# Tuning a minibinder against trigger factor

The target is the FKBP-type PPIase domain of trigger factor from Hahella chejuensis: GDRLTIDFKGMIDGEAFEGGSAQNAQIVIGSQRMIPGFEDGLVGLKAGDEKTLDLTFPEDYHAENLKGKLAQFEVKVSKVERSELP

The starting design is a 91-residue minibinder: SNAGKPLISKKEALRKVEALLKKILRLRELKKKNKISQAEFEKRAAELDEALEDLRETTKDPEIHRKVQNLFLALMPVVNAGRKLARERAQ

Here is the predicted structure of the unmutated complex.
């Protein structure tokens, strides 16, 4: 899938949590490396777009403070690279 | 490529899941404490990413796949601290 360069900030009940934010992260759509639903939420976005994604951490996640929690991810897309994967 | 690798048992896959989680958390701790260079951090993060992908490809058990997805999620903050491309894996 396409490769996006994004900034994102994850919050639970309005508070940022450790490991939930990144700048200039490169995400390949379809790689299945992000919280479930995150990559699907990026489909169709273009450079300059902003979107908030409401996504739930898996119930069996290792971090007790995050498992099962609904998080909001504020995403800003800075770059979109077309799928030129082999 | 991982094409053609034999599948591993669920018990072996669970052991690998536990081992990889410990390595991911240790790497995050080292980075948080500034006890690892950025270059070494990125190298280890890439190796863990490859190991997770290999584990995903060597099992068909849905529970293992869900656990591997959780490990990718735990690794995400580590990978994003430095820029790395999935394509950089050797062909």
């Amino acid at each position: 899938g396409d490769r996006l360069t994004i900034d994102f900030k994850g919050m639970i009940d309005g508070e940022a949590f450790e490991g939930g934010s990144a700048q200039n992260a490169q995400i390949v759509i379809g790689s299945q490396r992000m919280i479930p639903g995150f990559e699907d939420g990026l489909v169709g976005l273009k450079a300059g777009d902003e979107k908030t994604l409401d996504l739930t951490f898996p119930e069996d996640y290792h971090a007790e403070n995050l498992k099962g929690k609904l998080a909001q991810f504020e995403v800003k897309v800075s770059k979109v690279e077309r799928s030129e994967l082999p | 490529s991982n094409a053609g690798k034999p599948l591993i048992s669920k018990k072996e896959a669970l052991r690998k899941v536990e081992a990889l989680l410990k390595k991911i958390l240790r790497l995050r701790e080292l980075k948080k404490k500034n006890k690892i260079s950025q270059a070494e951090f990125e190298k280890r993060a890439a190796e863990l990413d490859e190991a997770l992908e290999d584990l995903r490809e060597t099992t068909k058990d849905p529970e293992i796949h869900r656990k591997v997805q959780n490990l990718f999620l735990a690794l995400m903050p580590v990978v994003n601290a430095g820029r790395k491309l999935a394509r950089e894996r050797a062909q």

The site is built mostly from target loops. One runs from S31 to P36 and includes positively charged R33 and hydrophobic M34 and I35. Another stretch supplies F57, P58, acidic D60, Y61 and H62, and a third carries E18 and G19. The binder lays helix 3 across this surface, while helix 2 reaches toward target R33 and helix 1 toward target E18 and H62.

Every structure and binding outcome here comes from a prediction, not a measurement. Each variant mutates the running best binder, initially the starting design, and is compared with it.

## Variant 1: position 83

Does the binder gain or lose affinity with R to P at position 83?

Result: Neither, as predicted affinity stays about the same.

This helix 3 arginine only grazes target Q26, and the proline only grazes target R33. Proline often disrupts helices, but there seems to be little interface to disturb here. The mutation is not kept.

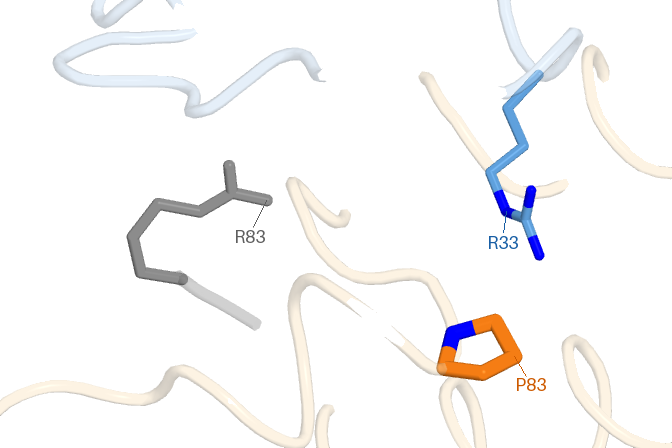
R to P at position 83 near target R33, with the old binder laid onto the new pose (old side chain gray, new one orange, target residues blue). Only one of the repeated predictions is pictured each time, with dashes for its possible hydrogen bonds; the text goes by what most predictions agree on, which may be fewer bonds.

## Variant 2: positions 66 and 69

Are R to V at position 66 and Q to G at position 69 likely to hurt the interaction?

Result: Yes, predicted binding is far weaker.

On helix 3, binder R66 forms a salt bridge with target D60, while binder Q69 hydrogen bonds to the backbone of target Q32 and M34. Neither replacement can make those side-chain interactions, and the variant cannot be placed reliably on the target. The blame cannot be divided between the two mutations.

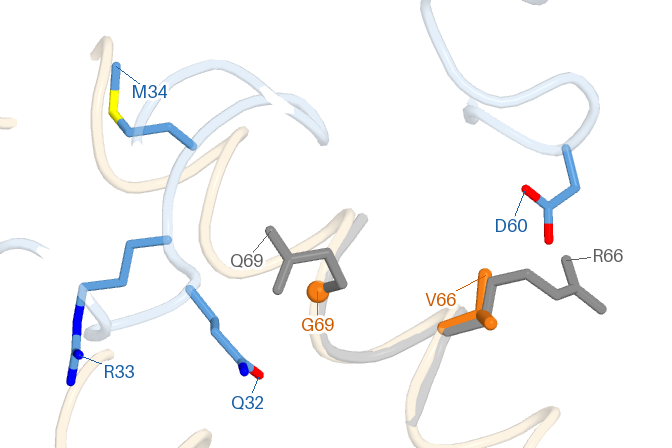
R to V at position 66 and Q to G at position 69, laid onto the earlier pose beside target Q32, M34 and D60.

## Variant 3: positions 69 and 74

What's the verdict on Q to R at position 69 with A to G at position 74?

Result: Neutral, with predicted binding essentially unchanged.

Arginine keeps the hydrogen bond to the target M34 backbone and lies against Q32 and P36. Further along helix 3, alanine rests on target Y61 and bonds to it through its own backbone, whereas glycine only brushes Y61 and H62. Binder L25 also loses contact with target H62. The starting design remains the running best.

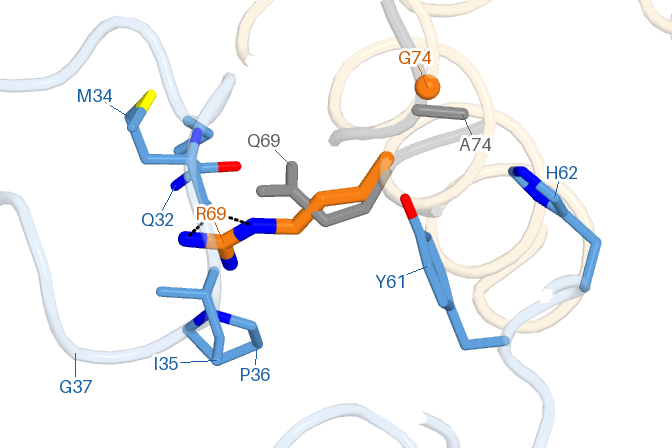
Q to R at position 69 and A to G at position 74, with target Q32, M34, P36, Y61 and H62.

## Variant 4: position 56

Is binding lower or higher after R to N at position 56?

Result: Lower, according to the prediction.

From helix 2, the arginine hydrogen bonds to the backbone of target S31 and Q32 and to the Q32 side chain, despite the like charge of target R33 nearby. Asparagine is probably too short to reach, though its modelled placement is too uncertain to confirm that.

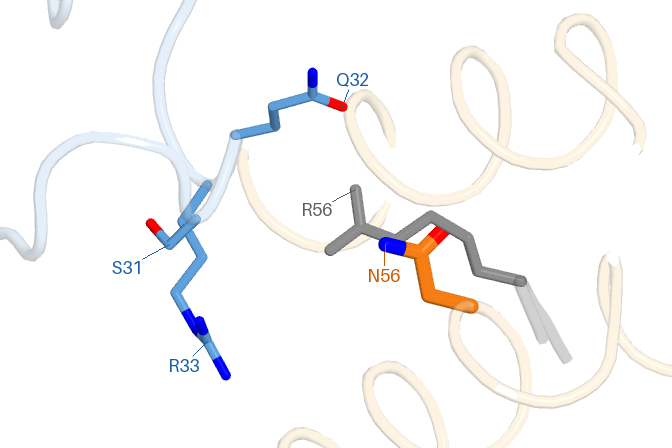
R to N at position 56, with target S31, Q32 and R33.

## Variant 5: position 69

Does Q to V at position 69 do anything to binding?

Result: Yes, it is predicted to weaken it.

Valine has no polar group to replace glutamine's bonds to the target backbone at Q32 and M34. No dependable complex emerges, so the loss of those bonds is an inferred cause.

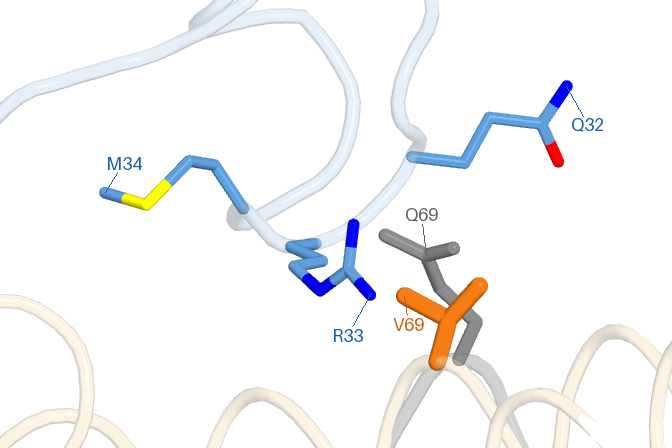
Q to V at position 69, with target Q32, R33 and M34.

## Variant 6: position 74

Would the binder bind better or worse after A to I at position 74?

Result: Worse, the prediction suggests.

Alanine sits close enough to target Y61 for the binder backbone to hydrogen bond with it. A bulky, branched isoleucine may crowd that approach, although the variant has no settled pose to inspect.

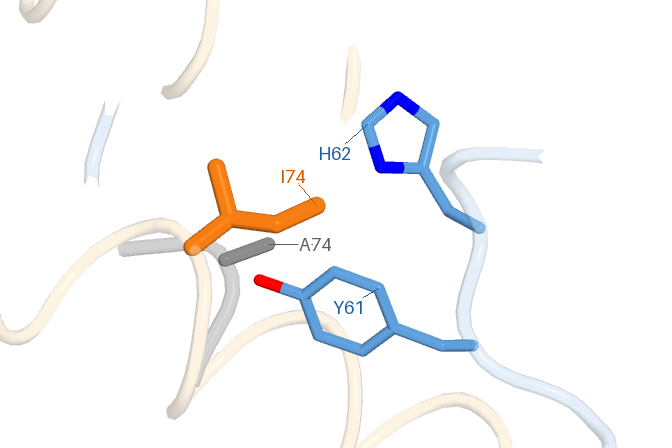
A to I at position 74, with target Y61 and H62.

## Variant 7: positions 69 and 74

Does the binder gain or lose affinity with Q to R at position 69 and A to S at position 74?

Result: It gains predicted affinity.

Arginine again lies against target Q32 and P36 and bonds to the M34 backbone. Serine preserves alanine's contacts with target Y61 and adds packing and a hydrogen bond with H62. Variant 3 differs only in having glycine at 74, so serine makes the difference between the two. Both mutations enter the running best.

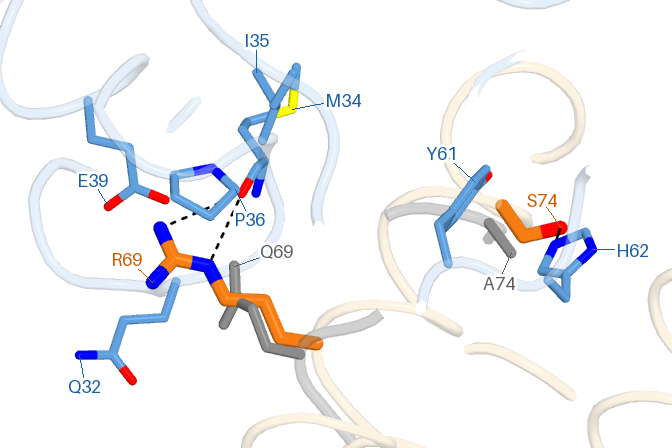
Q to R at position 69 and A to S at position 74, with target Q32, M34, P36, Y61 and H62.

## Variant 8: position 56

Is R to A at position 56 likely to hurt the interaction?

Result: Yes, weaker binding is expected.

Alanine cannot reproduce arginine's bonds to the target S31 and Q32 backbone, and the binder's placement becomes uncertain. As with asparagine, any relief from repulsion by target R33 seems too small to compensate.

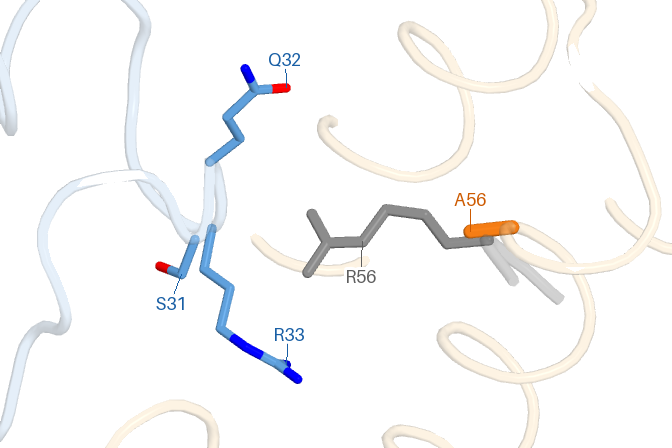
R to A at position 56, with target S31, Q32 and R33.

## Variant 9: position 70

What's the verdict on N to K at position 70?

Result: Unfavorable, with far weaker predicted binding.

This helix 3 asparagine nestles against target P58 and Y61 and hydrogen bonds to both the backbone and side chain of D60. Lysine might look attractive beside an aspartate, but it yields no trustworthy pose. The fit of a compact amide probably matters more than opposite charge.

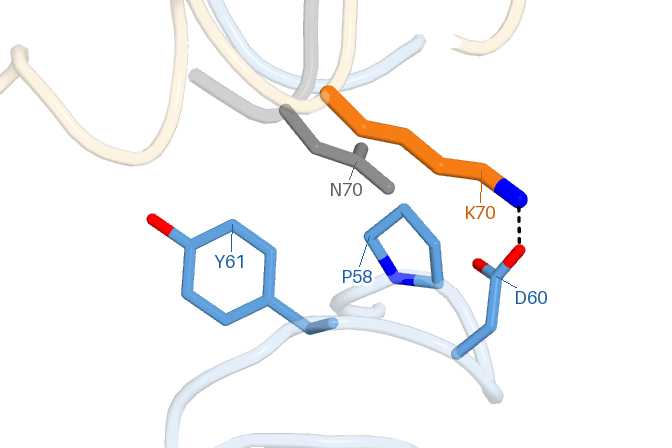
N to K at position 70, with target P58, D60 and Y61.

## Variant 10: position 69

Is binding lower or higher after R to L at position 69?

Result: Much lower, as computed.

Leucine could in principle rest against target Q32 and P36, but cannot supply arginine's hydrogen bond to the M34 backbone. The complex is poorly defined. Together with the valine result, this suggests a need for a long hydrogen-bond donor.

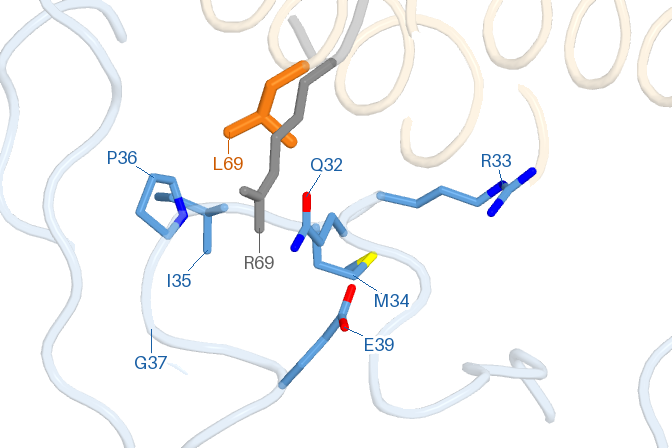
R to L at position 69, with target Q32, M34 and P36.

## Variant 11: position 73

Does L to I at position 73 do anything to binding?

Result: Yes, it strengthens predicted binding.

On helix 3, leucine touches target I35, F57 and Y61. Isoleucine keeps these and adds M34 and P58, so branching nearer the backbone seems to suit this hydrophobic patch. The binder shifts, losing the packing of its S74 against target Y61 and of its N80 against target A25. The mutation is carried forward.

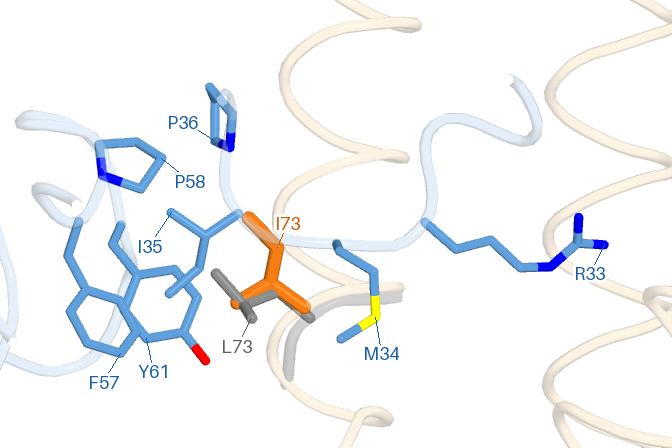
L to I at position 73, with target M34, I35, F57, P58 and Y61.

## Variant 12: position 85

Would the binder bind better or worse after L to H at position 85?

Result: Neither, as predicted binding is similar.

Late in helix 3, neither side chain makes lasting contact with the target, which probably explains the indifference. Binder N80 regains contact with target A25 without evident benefit. The running best keeps leucine.

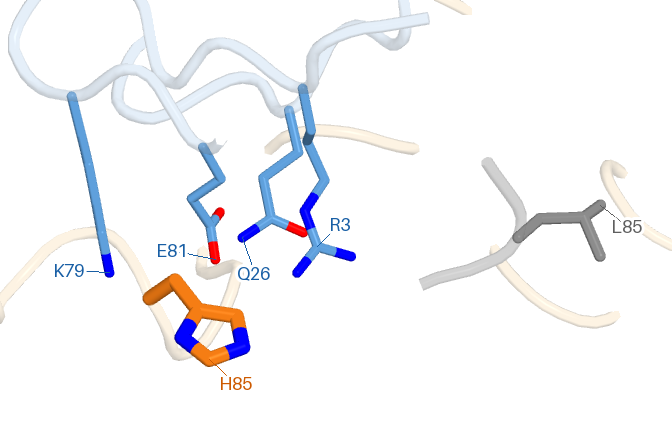
L to H at position 85, with the old binder laid onto the new pose and target R3, Q26, K79 and E81 drawn.

## Variant 13: positions 56 and 73

Does the binder gain or lose affinity with R to N at position 56 and I to L at position 73?

Result: It loses a great deal of predicted affinity.

Asparagine gives up arginine's bonds to target S31 and Q32, and leucine lacks isoleucine's contact with target P58. As the binder moves, its N70 picks up P58, but its S74 loses the backbone bond to target Y61. Variants 4 and 11 suggest that both mutations contribute.

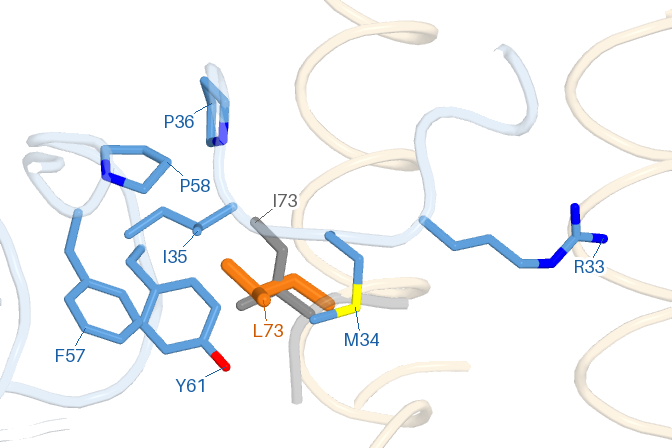
I to L at position 73, with target M34, I35, F57, P58 and Y61.

## Variant 14: position 77

Is P to L at position 77 likely to hurt the interaction?

Result: No, it is predicted to help greatly.

Proline contacts target G19, while leucine reaches F57 as well. Extra hydrophobic packing is a plausible cause, and removing proline may also steady helix 3. The binder resettles: its R28 forms a salt bridge with target E18, its N70 and S74 pack against target P58 and Y61 respectively, and its K32 loses packing against E18. This becomes the running best.

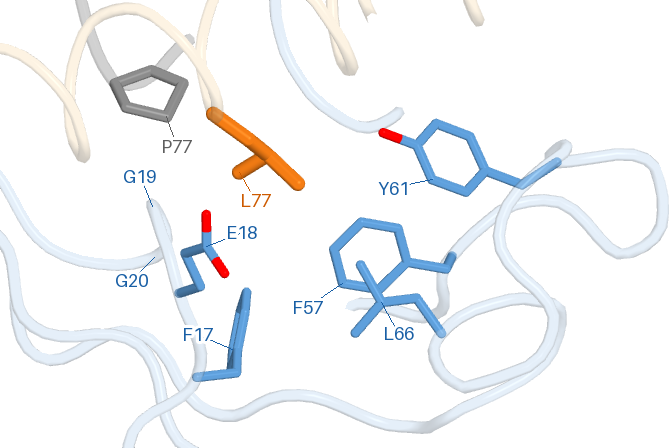
P to L at position 77, with target E18, G19, F57 and Y61.

## Variant 15: positions 56 and 73

What's the verdict on R to Y at position 56 with I to F at position 73?

Result: Unfavorable, with weaker modelled binding.

Tyrosine merely skims target Q32, forfeiting arginine's hydrogen bonds. Phenylalanine loses target P58, but reaches the target's own F73 and makes a backbone-to-backbone bond with R33. Binder M76 and L77 gain contact with target F8, binder S74 trades target Y61 for a bond to H62, and the binder R28 salt bridge disappears. The new contacts apparently fail to cover the losses, though neither mutation is isolated.

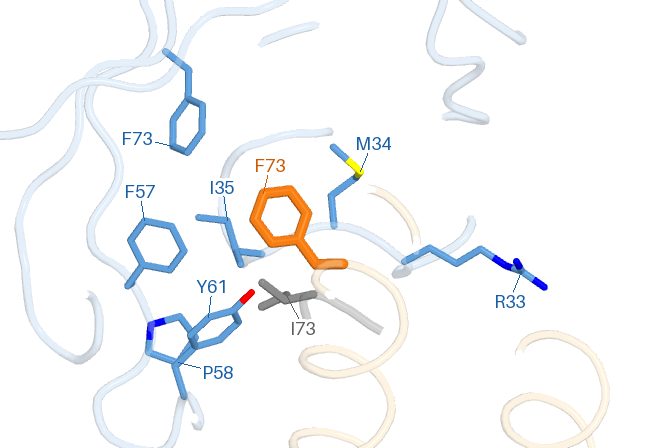
I to F at position 73, with target R33, M34, I35, F57, P58, Y61 and F73.

## Variant 16: position 87

Is binding lower or higher after R to T at position 87?

Result: Neither, as it is computed to be essentially the same.

Near the end of helix 3, arginine has only a glancing contact with target Q23, and threonine has none that persists. Little seems to be at stake, and the mutation is not kept.

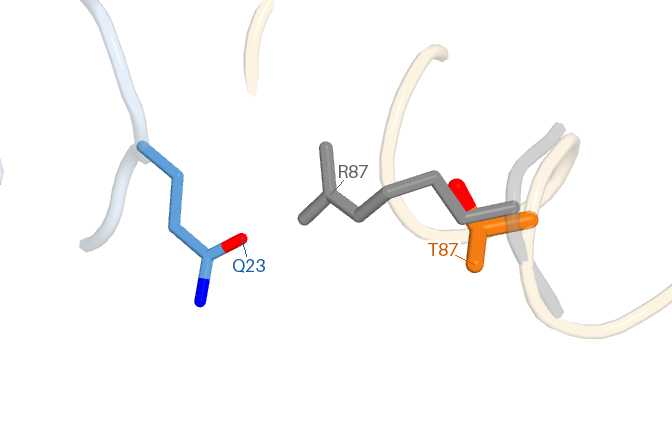
R to T at position 87, with target Q23.

## Variant 17: positions 49 and 77

Do D to E at position 49 and L to Y at position 77 do anything to binding?

Result: Yes, together they weaken predicted binding.

On helix 2, glutamate keeps the salt bridge to target R33 and adds packing against it. Tyrosine retains target G19 and F57 and adds F17 and G20. Binder S74 gains a bond to target H62, and binder M76 meets target F8. However, binder N70 and I73 both lose target P58, and I73 also loses F57. The larger ring may displace these central contacts, but the glutamate cannot be ruled out as a cause.

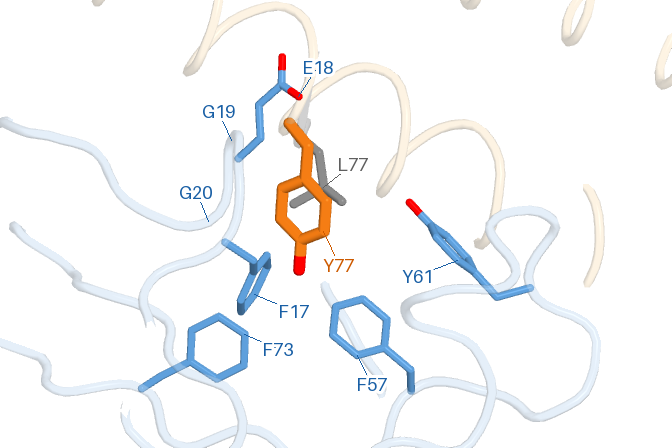
L to Y at position 77, with target F17, G19, G20 and F57.

## What this target wants

The best design overall is variant 14: SNAGKPLISKKEALRKVEALLKKILRLRELKKKNKISQAEFEKRAAELDEALEDLRETTKDPEIHRKVRNLFISLMLVVNAGRKLARERAQ

It carries Q to R at position 69, L to I at position 73, A to S at position 74 and P to L at position 77. Its predicted binding is far better than the starting design's, and its interface is modelled with confidence.

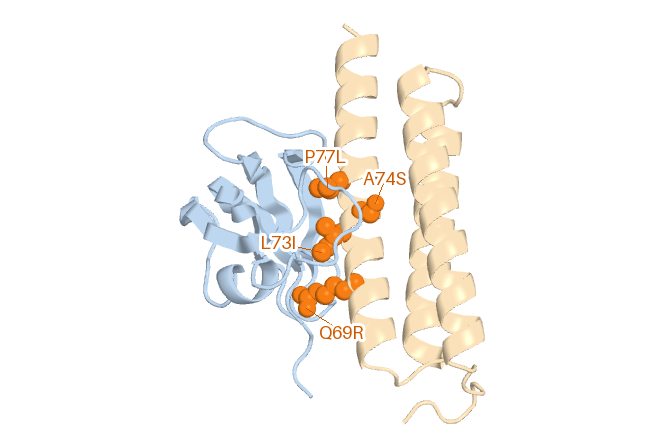
The final complex, with the target pale blue, the binder pale orange and side chains that differ from the start as orange spheres.

The predictions favor an aliphatic center on helix 3: isoleucine at 73 against target M34, I35, F57, P58 and Y61, and leucine at 77 against target G19 and F57. Position 74 does best small, with serine beside target Y61, although its hydrogen bond to H62 is absent from the final model.

Around that center, they favor hydrogen bonds to the target's loop backbone: arginine at 56 for S31 and Q32, arginine or glutamine at 69 for M34, and asparagine at 70 for D60. Salt bridges link binder D49 and E53 to target R33, and binder R28 and K32 to target E18, though their individual worth is untested.

The predictions disfavor shortening residue 56, hydrophobic residues at 69, lysine at 70 and bulk at 74. Aromatic rings at 73 and 77 deserve caution, although each appears only alongside another mutation. The mutations tried at 83, 85 and 87 make little predicted difference.